Substitutions in a nanobody against an Aquirhabdus Hpt domain-containing protein

The starting design is a 113-residue nanobody modelled against a mostly helical site on an Hpt domain-containing protein from Aquirhabdus, whose sequence here may represent just one domain. All structures and binding changes are computed predictions, not experimental observations.

Target: MSISNNAQINELQSLLGKDGFQGFLSSYLNDSQSYMKTIQSAYEQNDNALGLTAVHSLKGEIANIGATELGTLCQKLEIEFKAGQLKNSDVIIQAIQDELQKVNSSLRELL

Starting nanobody: QVQLQESGGGLVQAGGSLRLSCAASGNILSNKPVGWYRQAPGKEREFVAAILRGDITYYADSVKGRFTISRDNAKNTVYLQMNSLKPEDTAVYYCASGGRKYWGQGTQVTVSS

In silico complex, binder last:
């Protein structure tokens, strides 16, 4: 799903200006990939505290870009890491990775 | 109508500190992007700092390491802690929300040597 022209993105462009928004977007694209790698590693190592921290950070980043579906998936995974019961985590992680790729591909068009 | 109000300005010696507050009626500042800007006499209003959703912060190069933006969602208030103040920080400071749609009246900060 394209998110290149939504209310959250427009608000940030106005608040930060063109150069500030470009800086935010570049950092977001880099940080979101880093958090995704940490989530996968935390799941593989059964490290729920690390997974919780990483998915919480990713959820915070995506709130600024209005990626509602991605945010919902992150919340579901956050609940599993917090509870320490990883019943559906592998499926949720794959869904996050797939949706993040779509979202970030759309956002790169704004660079 | 959205109402933003800055407070906490004043006269301070170089090297000193001040904390500015940006308060709003309603829930407009809770978990929403808010920016601080400043305008010195004869100059254009310039960006100082912003706090985004998830409390992600962004600073102008001229204030990095000296200024800290933060938020108290329960009080619907955004703060700008200004440390190591310099005479060139003298300006009227404004907060804004809604991208730059809503502004407060400004609060004067004067830094003397």
């Amino acid at each position: 799903m394209s998110i290149s022209n939504n209310a959250q993105i427009n608000e940030l462009q106005s608040l930060l200006g063109k150069d500030g928004f470009q800086g935010f977007l570049s950092s977001y694209l880099n940080d979101s990939q880093s958090y995704m790698k940490t989530i996968q590693s935390a799941y593989e190592q059964n490290d729920n505290a690390l997974g919780l921290t990483a998915v919480h950070s990713l959820k915070g980043e995506i709130a600024n870009i209005g990626a509602t579906e991605l945010g919902t998936l992150c919340q579901k995974l956050e609940i599993e890491f917090k509870a320490g019961q990883l019943k559906n985590s592998d499926v949720i992680i794959q869904a996050i990775q797939d949706e993040l790729q779509k979202v970030n591909s759309s956002l790169r068009e704004l660079l | 109508q959205v109402q933003l109000q800055e407070s906490g300005g004043g006269l301070v010696q170089a090297g000193g500190s001040l904390r500015l507050s940006c308060a709003a009626s309603g829930n407009i500042l809770s978990n929403k992007p808010v920016g601080w800007y400043r305008q010195a006499p004869g100059k254009e209003r310039e960006f100082v700092a912003a706090i985004l959703r998830g409390d992600i912060t962004y600073y102008a190069d001229s204030v990095k390491g000296r200024f800290t933006i933060s938020r108290d969602n329960a009080k619907n208030t955004v703060y700008l802690q200004m440390n190591s103040l310099k005479p060139e920080d003298t300006a009227v400071y404004y907060c804004a929300s809604g991208g730059r749609k809503y502004w407060g009246q400004g609060t004067q900060v004067t830094v003397s040597s």

Residues are numbered sequentially along each chain, not by an antibody scheme. In CDR2, Leu52 rests against the target's Leu12, Phe24 and Asn64. Arg53 forms a salt bridge with target Glu11, lies against Ala63 and Asn64, and hydrogen-bonds to Asn64 through its backbone. Ile56 meets target Glu61, Tyr58 meets target Gly20, and Pro33 of CDR1 touches target Glu11 and Leu12.

From the framework, Tyr37 hydrogen-bonds to the backbone of target Leu15, and Phe47 contacts target Leu16. In CDR3, the Gly99 backbone bonds to target Ser14, while Arg100 bonds to the backbone of Ser14 and Leu15. Each mutant is made from and compared with the baseline, the best design so far.

1. Changing glycine 35 to lysine in CDR1 gives a mutant that is predicted to bind much more weakly. Gly35 only grazes target Leu15, and with lysine there the nanobody cannot be placed reliably. A long, charged side chain probably finds neither room nor a partner beside this leucine. The starting design remains the baseline.

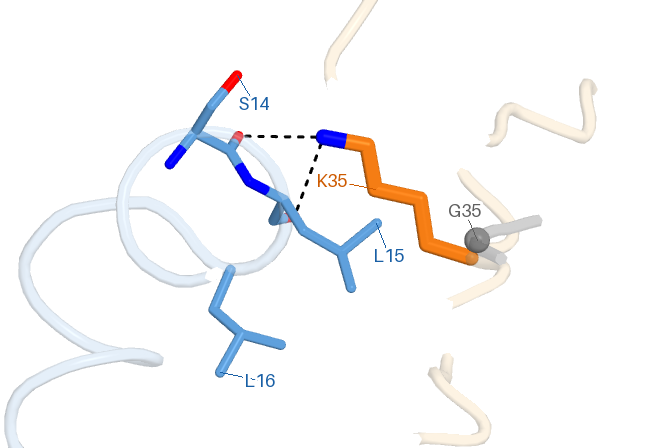
Glycine 35 to lysine near target Ser14, Leu15 and Leu16, with the old side chain gray, the new one orange and target residues blue. Throughout, dashed lines are the polar contacts of just the one model drawn; the text follows the consensus of the predictions, so the two can differ.

2. With valine 34 to tryptophan in CDR1 and glycine 99 to glutamine in CDR3, predicted binding is weaker. Tryptophan, like valine, makes only marginal contact with target Leu15. Gln99 leans on target Glu11 but lacks the glycine's backbone bond to Ser14. Tyr37 gains packing against target Leu15, while Pro33 loses target Leu12. Neither substitution can be blamed alone, and neither is kept.

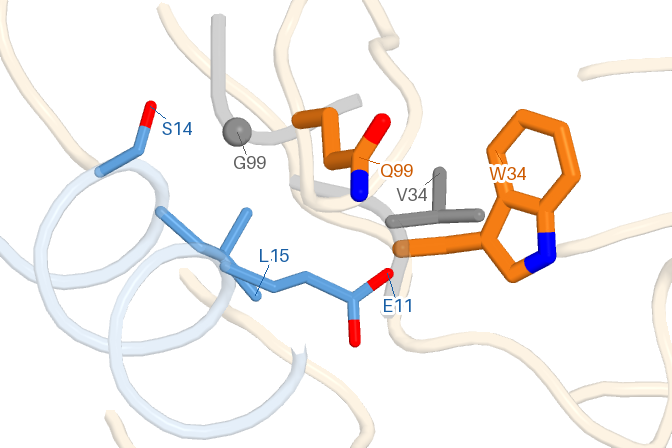
Glycine 99 to glutamine and valine 34 to tryptophan, with target Glu11, Ser14 and Leu15.

3. Alanine 50 to valine in CDR2, together with glycine 99 to asparagine, is predicted to weaken binding greatly. Ala50 sits lightly against target Leu15 and Leu16, and Gly99 bonds to target Ser14, but the mutant has no dependable binding geometry. Both substitutions add bulk close to the target, so crowding at either position is plausible. The pair is discarded.

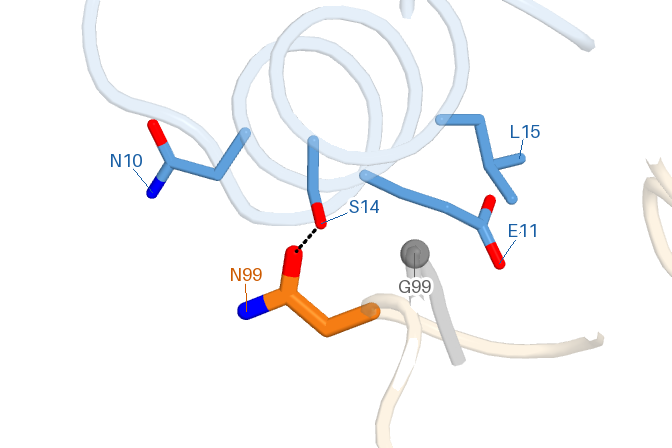
Glycine 99 to asparagine beside target Asn10, Glu11, Ser14 and Leu15.

4. The mutant combining leucine 52 to asparagine with arginine 100 to glutamine is predicted to bind far more weakly. Its position on the target is uncertain. Asparagine is a polar replacement for a leucine nestled against target Leu12 and Phe24, and glutamine is shorter than the arginine that reaches the backbone of target Ser14 and Leu15. Either could be costly, and the baseline stands.

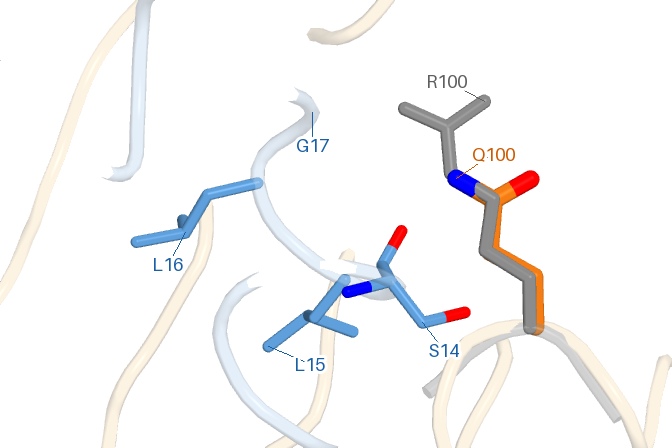
Arginine 100 to glutamine near target Ser14, Leu15, Leu16 and Gly17, with the mutant laid onto the earlier design's pose.

5. Arginine 53 to glutamine and tyrosine 58 to leucine, both in CDR2, cause a large drop in predicted binding. Gln53 retains the contacts with target Ala63 and Asn64, including the backbone bond, but gives up the Glu11 salt bridge. Leu58 touches target Leu16 and Phe24, whereas tyrosine lay against Gly20. These new hydrophobic contacts do not rescue the pair, though the source of the loss is unresolved. Both are dropped.

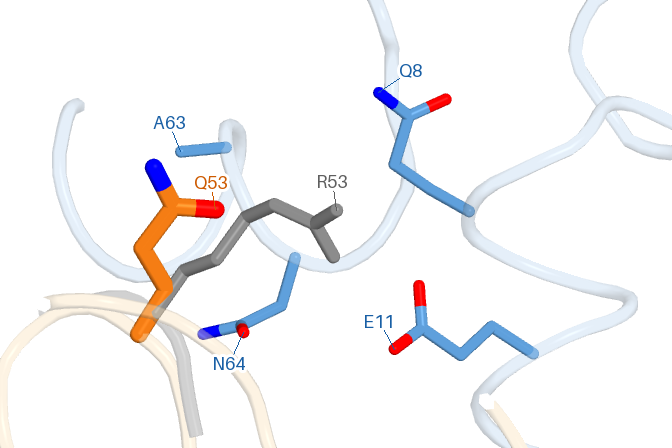
Arginine 53 to glutamine among target Gln8, Glu11, Ala63 and Asn64.

6. When leucine 52 to valine accompanies arginine 53 to alanine, the nanobody is predicted to bind much more weakly. No trustworthy complex emerges. Valine is hydrophobic but may be too short to span target Leu12, Phe24 and Asn64, and alanine offers little of arginine's surface to target Ala63 and Asn64. The baseline keeps both larger residues.

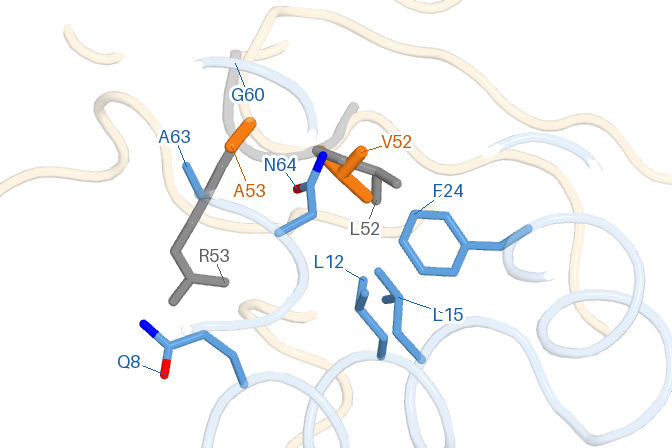
Arginine 53 to alanine and leucine 52 to valine, with target Gln8, Leu12, Leu15, Phe24, Gly60, Ala63 and Asn64.

7. Predicted binding falls steeply with arginine 53 to glycine plus glycine 98 to aspartate in CDR3. The model cannot settle on a docked arrangement. Position 53 loses its entire side chain, while position 98, which brushes target Glu11, acquires a negative charge. Lost packing and charge repulsion are both reasonable explanations, and the mutant is set aside.

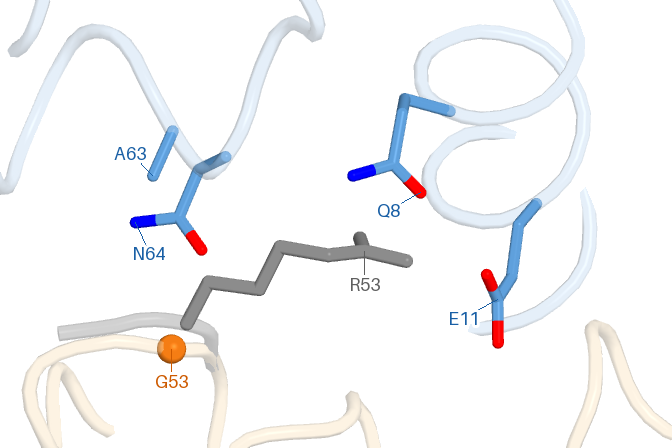
Arginine 53 to glycine near target Gln8, Glu11, Ala63 and Asn64.

8. A mutant carrying glycine 35 to asparagine and glycine 99 to leucine is predicted to bind far more weakly. It too lacks a reliable placement. The two glycines lie next to target Leu15 and Ser14, respectively, and side chains may prevent so close an approach. This agrees with mutant 1 without isolating either position. Both glycines stay.

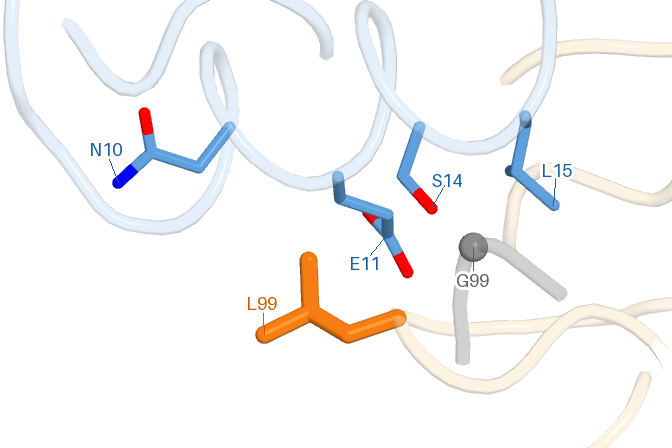
Glycine 99 to leucine beside target Asn10, Glu11, Ser14 and Leu15.

9. On its own, glycine 99 to methionine is predicted to make the nanobody bind more weakly. The backbone bond to target Ser14 survives, so that bond alone does not explain the preference for glycine. As in mutant 2, Tyr37 gains packing with target Leu15 and Pro33 loses target Leu12. The repeated pattern suggests that a long side chain here shifts how the nanobody sits. Methionine is not adopted.

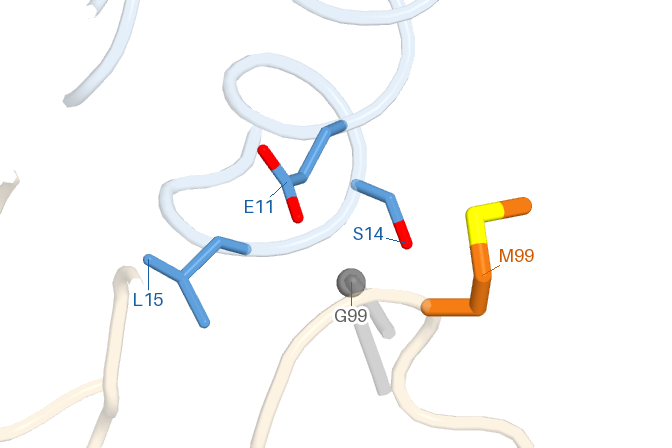
Glycine 99 to methionine with target Glu11, Ser14 and Leu15.

10. Pairing leucine 52 to isoleucine with arginine 53 to aspartate sharply weakens predicted binding. The model offers no firm placement from which to read new contacts. Isoleucine branches nearer the backbone and may fit differently against target Leu12 and Phe24, while aspartate puts a short, negative side chain where arginine paired with target Glu11. Their effects cannot be separated, and the baseline is unchanged.

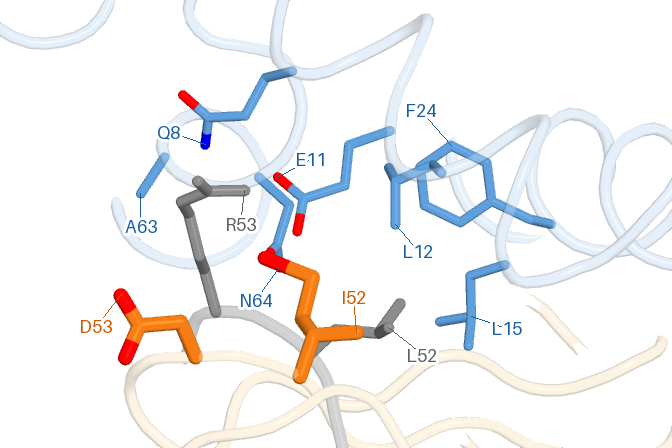
Leucine 52 to isoleucine and arginine 53 to aspartate, with target Gln8, Glu11, Leu12, Leu15, Phe24, Ala63 and Asn64.

11. Glycine 98 to glutamine leaves predicted binding about the same. Either residue just skims target Glu11. Elsewhere, Tyr58 gains target Leu16, Leu52 loses target Asn64, and the backbone bond to target Ser14 passes from Gly99 to Arg100. These exchanges appear to balance. Position 98 tolerates this neutral side chain, but it is not carried forward.

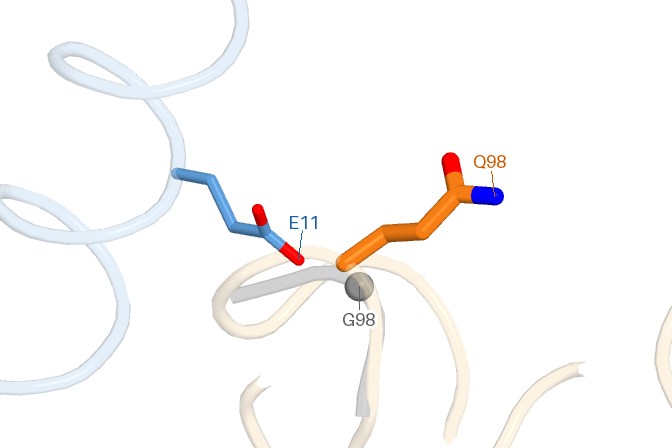
Glycine 98 to glutamine next to target Glu11.

12. With arginine 53 to tyrosine and tyrosine 58 to aspartate, the mutant is predicted to bind more tightly. Tyr53 forgoes the salt bridge to target Glu11 but preserves the packing against Ala63 and Asn64 and the backbone bond to Asn64. Asp58 only brushes target Leu16 and Gly20, and Pro33 loses target Glu11 and Leu12.

These contacts do not account for the gain. A broad aromatic ring may cover the target's Ala63 and Asn64 better than a flexible chain does, but this mutant cannot divide the credit. Both substitutions enter the new baseline.

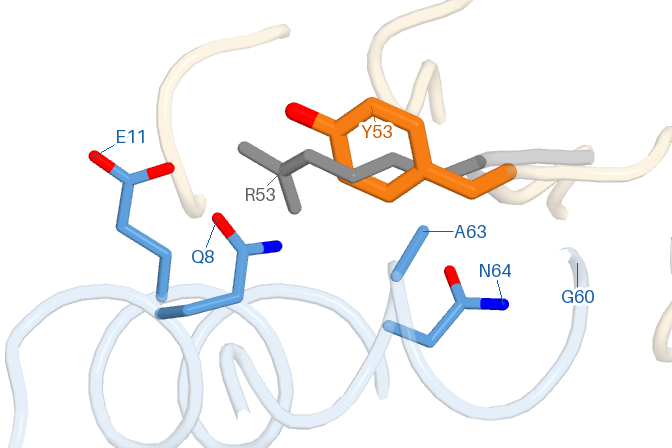
Arginine 53 to tyrosine among target Gln8, Glu11, Gly60, Ala63 and Asn64.

13. Introducing glycine 99 to aspartate gives much weaker predicted binding. The backbone bond to target Ser14 disappears, leaving only a glancing contact with target Glu11. Like charges may repel here, but every mutant with a neutral replacement at 99 also fares worse, so the wider cause is probably limited space or a need for glycine's flexibility. Gly99 is retained.

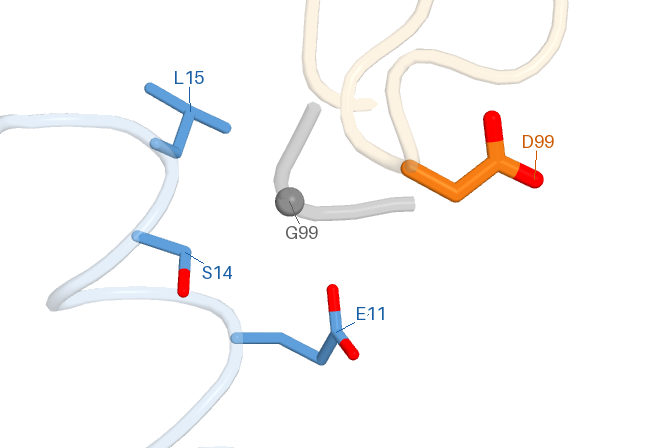
Glycine 99 to aspartate with target Glu11, Ser14 and Leu15.

14. After leucine 29 to serine in CDR1, the nanobody is predicted to bind more tightly. Neither residue makes a steady contact with the target, although Arg100 gains a bond from its own backbone to target Ser14. The effect is presumably indirect, perhaps through loop conformation, and the contacts do not show how it arises. Ser29 joins the baseline.

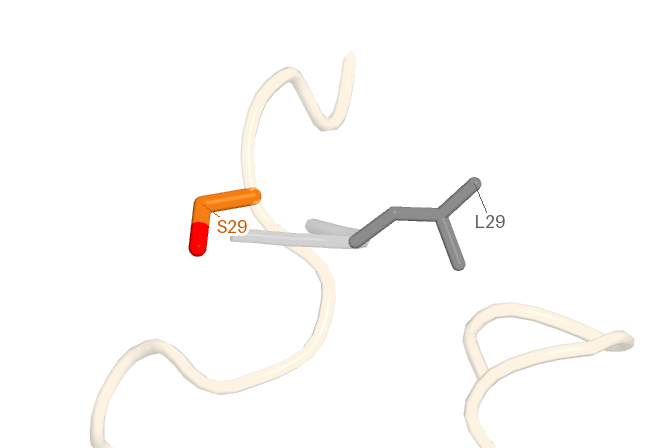
Leucine 29 to serine, with no target residue close enough to be drawn.

15. Arginine 100 to glycine alone is predicted to weaken binding severely. In the baseline, Arg100 lies against target Ser14, bonds to it through its own backbone and also hydrogen-bonds to the serine's backbone. With glycine, the complex is no longer modelled with confidence. The long, hydrogen-bonding side chain probably anchors CDR3 at this helix end, and it stays.

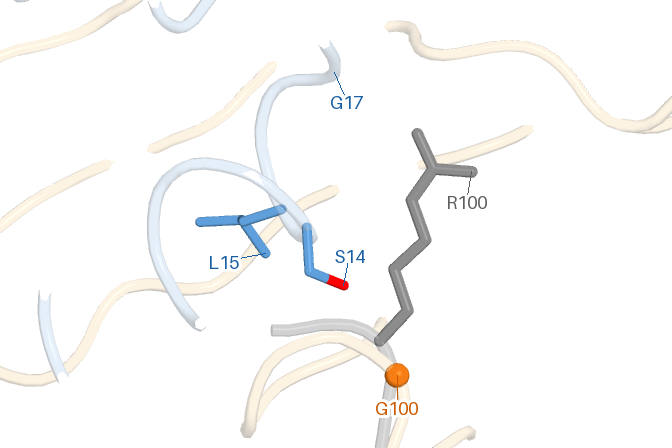
Arginine 100 to glycine near target Ser14, Leu15 and Gly17, with the mutant laid onto the earlier design's pose.

16. Reverting tyrosine 53 to arginine yields a mutant that is predicted to bind more weakly. The salt bridge to target Glu11 returns, Pro33 regains Glu11, and the contacts of position 53 with target Ala63 and Asn64 persist. However, Leu52 loses target Asn64 and Ile56 loses target Phe24. This single substitution shows that tyrosine is preferred in this background, perhaps because it seats the neighboring CDR2 residues better. The baseline keeps Tyr53.

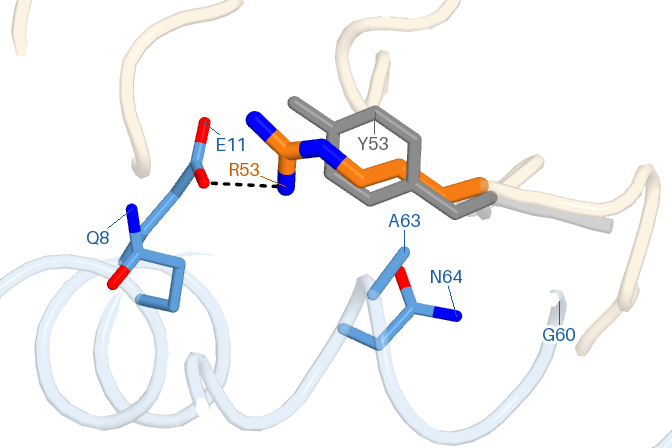
Tyrosine 53 to arginine among target Gln8, Glu11, Gly60, Ala63 and Asn64.

The best design is mutant 14, which carries leucine 29 to serine, arginine 53 to tyrosine and tyrosine 58 to aspartate. It is predicted to bind much more tightly than the starting design, and its interface is modelled with confidence.

Final nanobody: QVQLQESGGGLVQAGGSLRLSCAASGNISSNKPVGWYRQAPGKEREFVAAILYGDITDYADSVKGRFTISRDNAKNTVYLQMNSLKPEDTAVYYCASGGRKYWGQGTQVTVSS

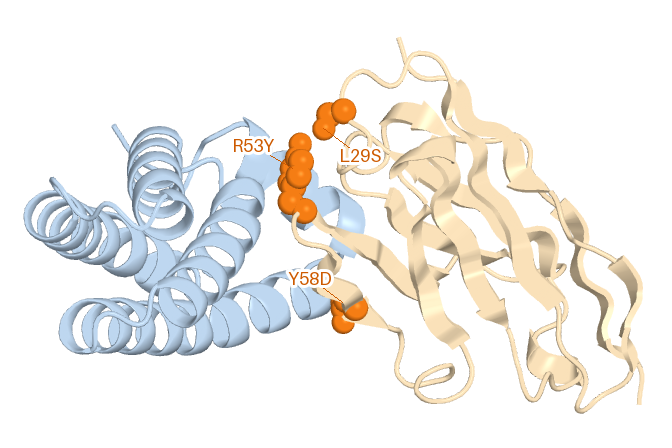
The whole final complex, with the target pale blue, the binder pale orange and the side chains that differ from the start as orange spheres.

The predictions favor a binder that covers the target's Leu12, Leu15, Leu16 and Phe24 with nonpolar side chains, supplied here by Phe47, Ala50, Leu52 and Ile56. At 53 they prefer an aromatic ring against target Ala63 and Asn64 to a salt bridge with Glu11. They also favor hydrogen bonds to the backbone at the target's helix end, from Tyr37 to Leu15 and from the long side chain of Arg100 to Ser14. Serine is preferred to leucine at 29, away from the interface, while the separate value of Asp58 is unknown.

The changes to avoid are side chains at the binder's glycines 35 and 99 and removal of the Arg100 side chain. Replacing Leu52, shortening residue 53 and placing acidic residues near target Glu11 also accompany large predicted losses, although that evidence comes mostly from paired substitutions.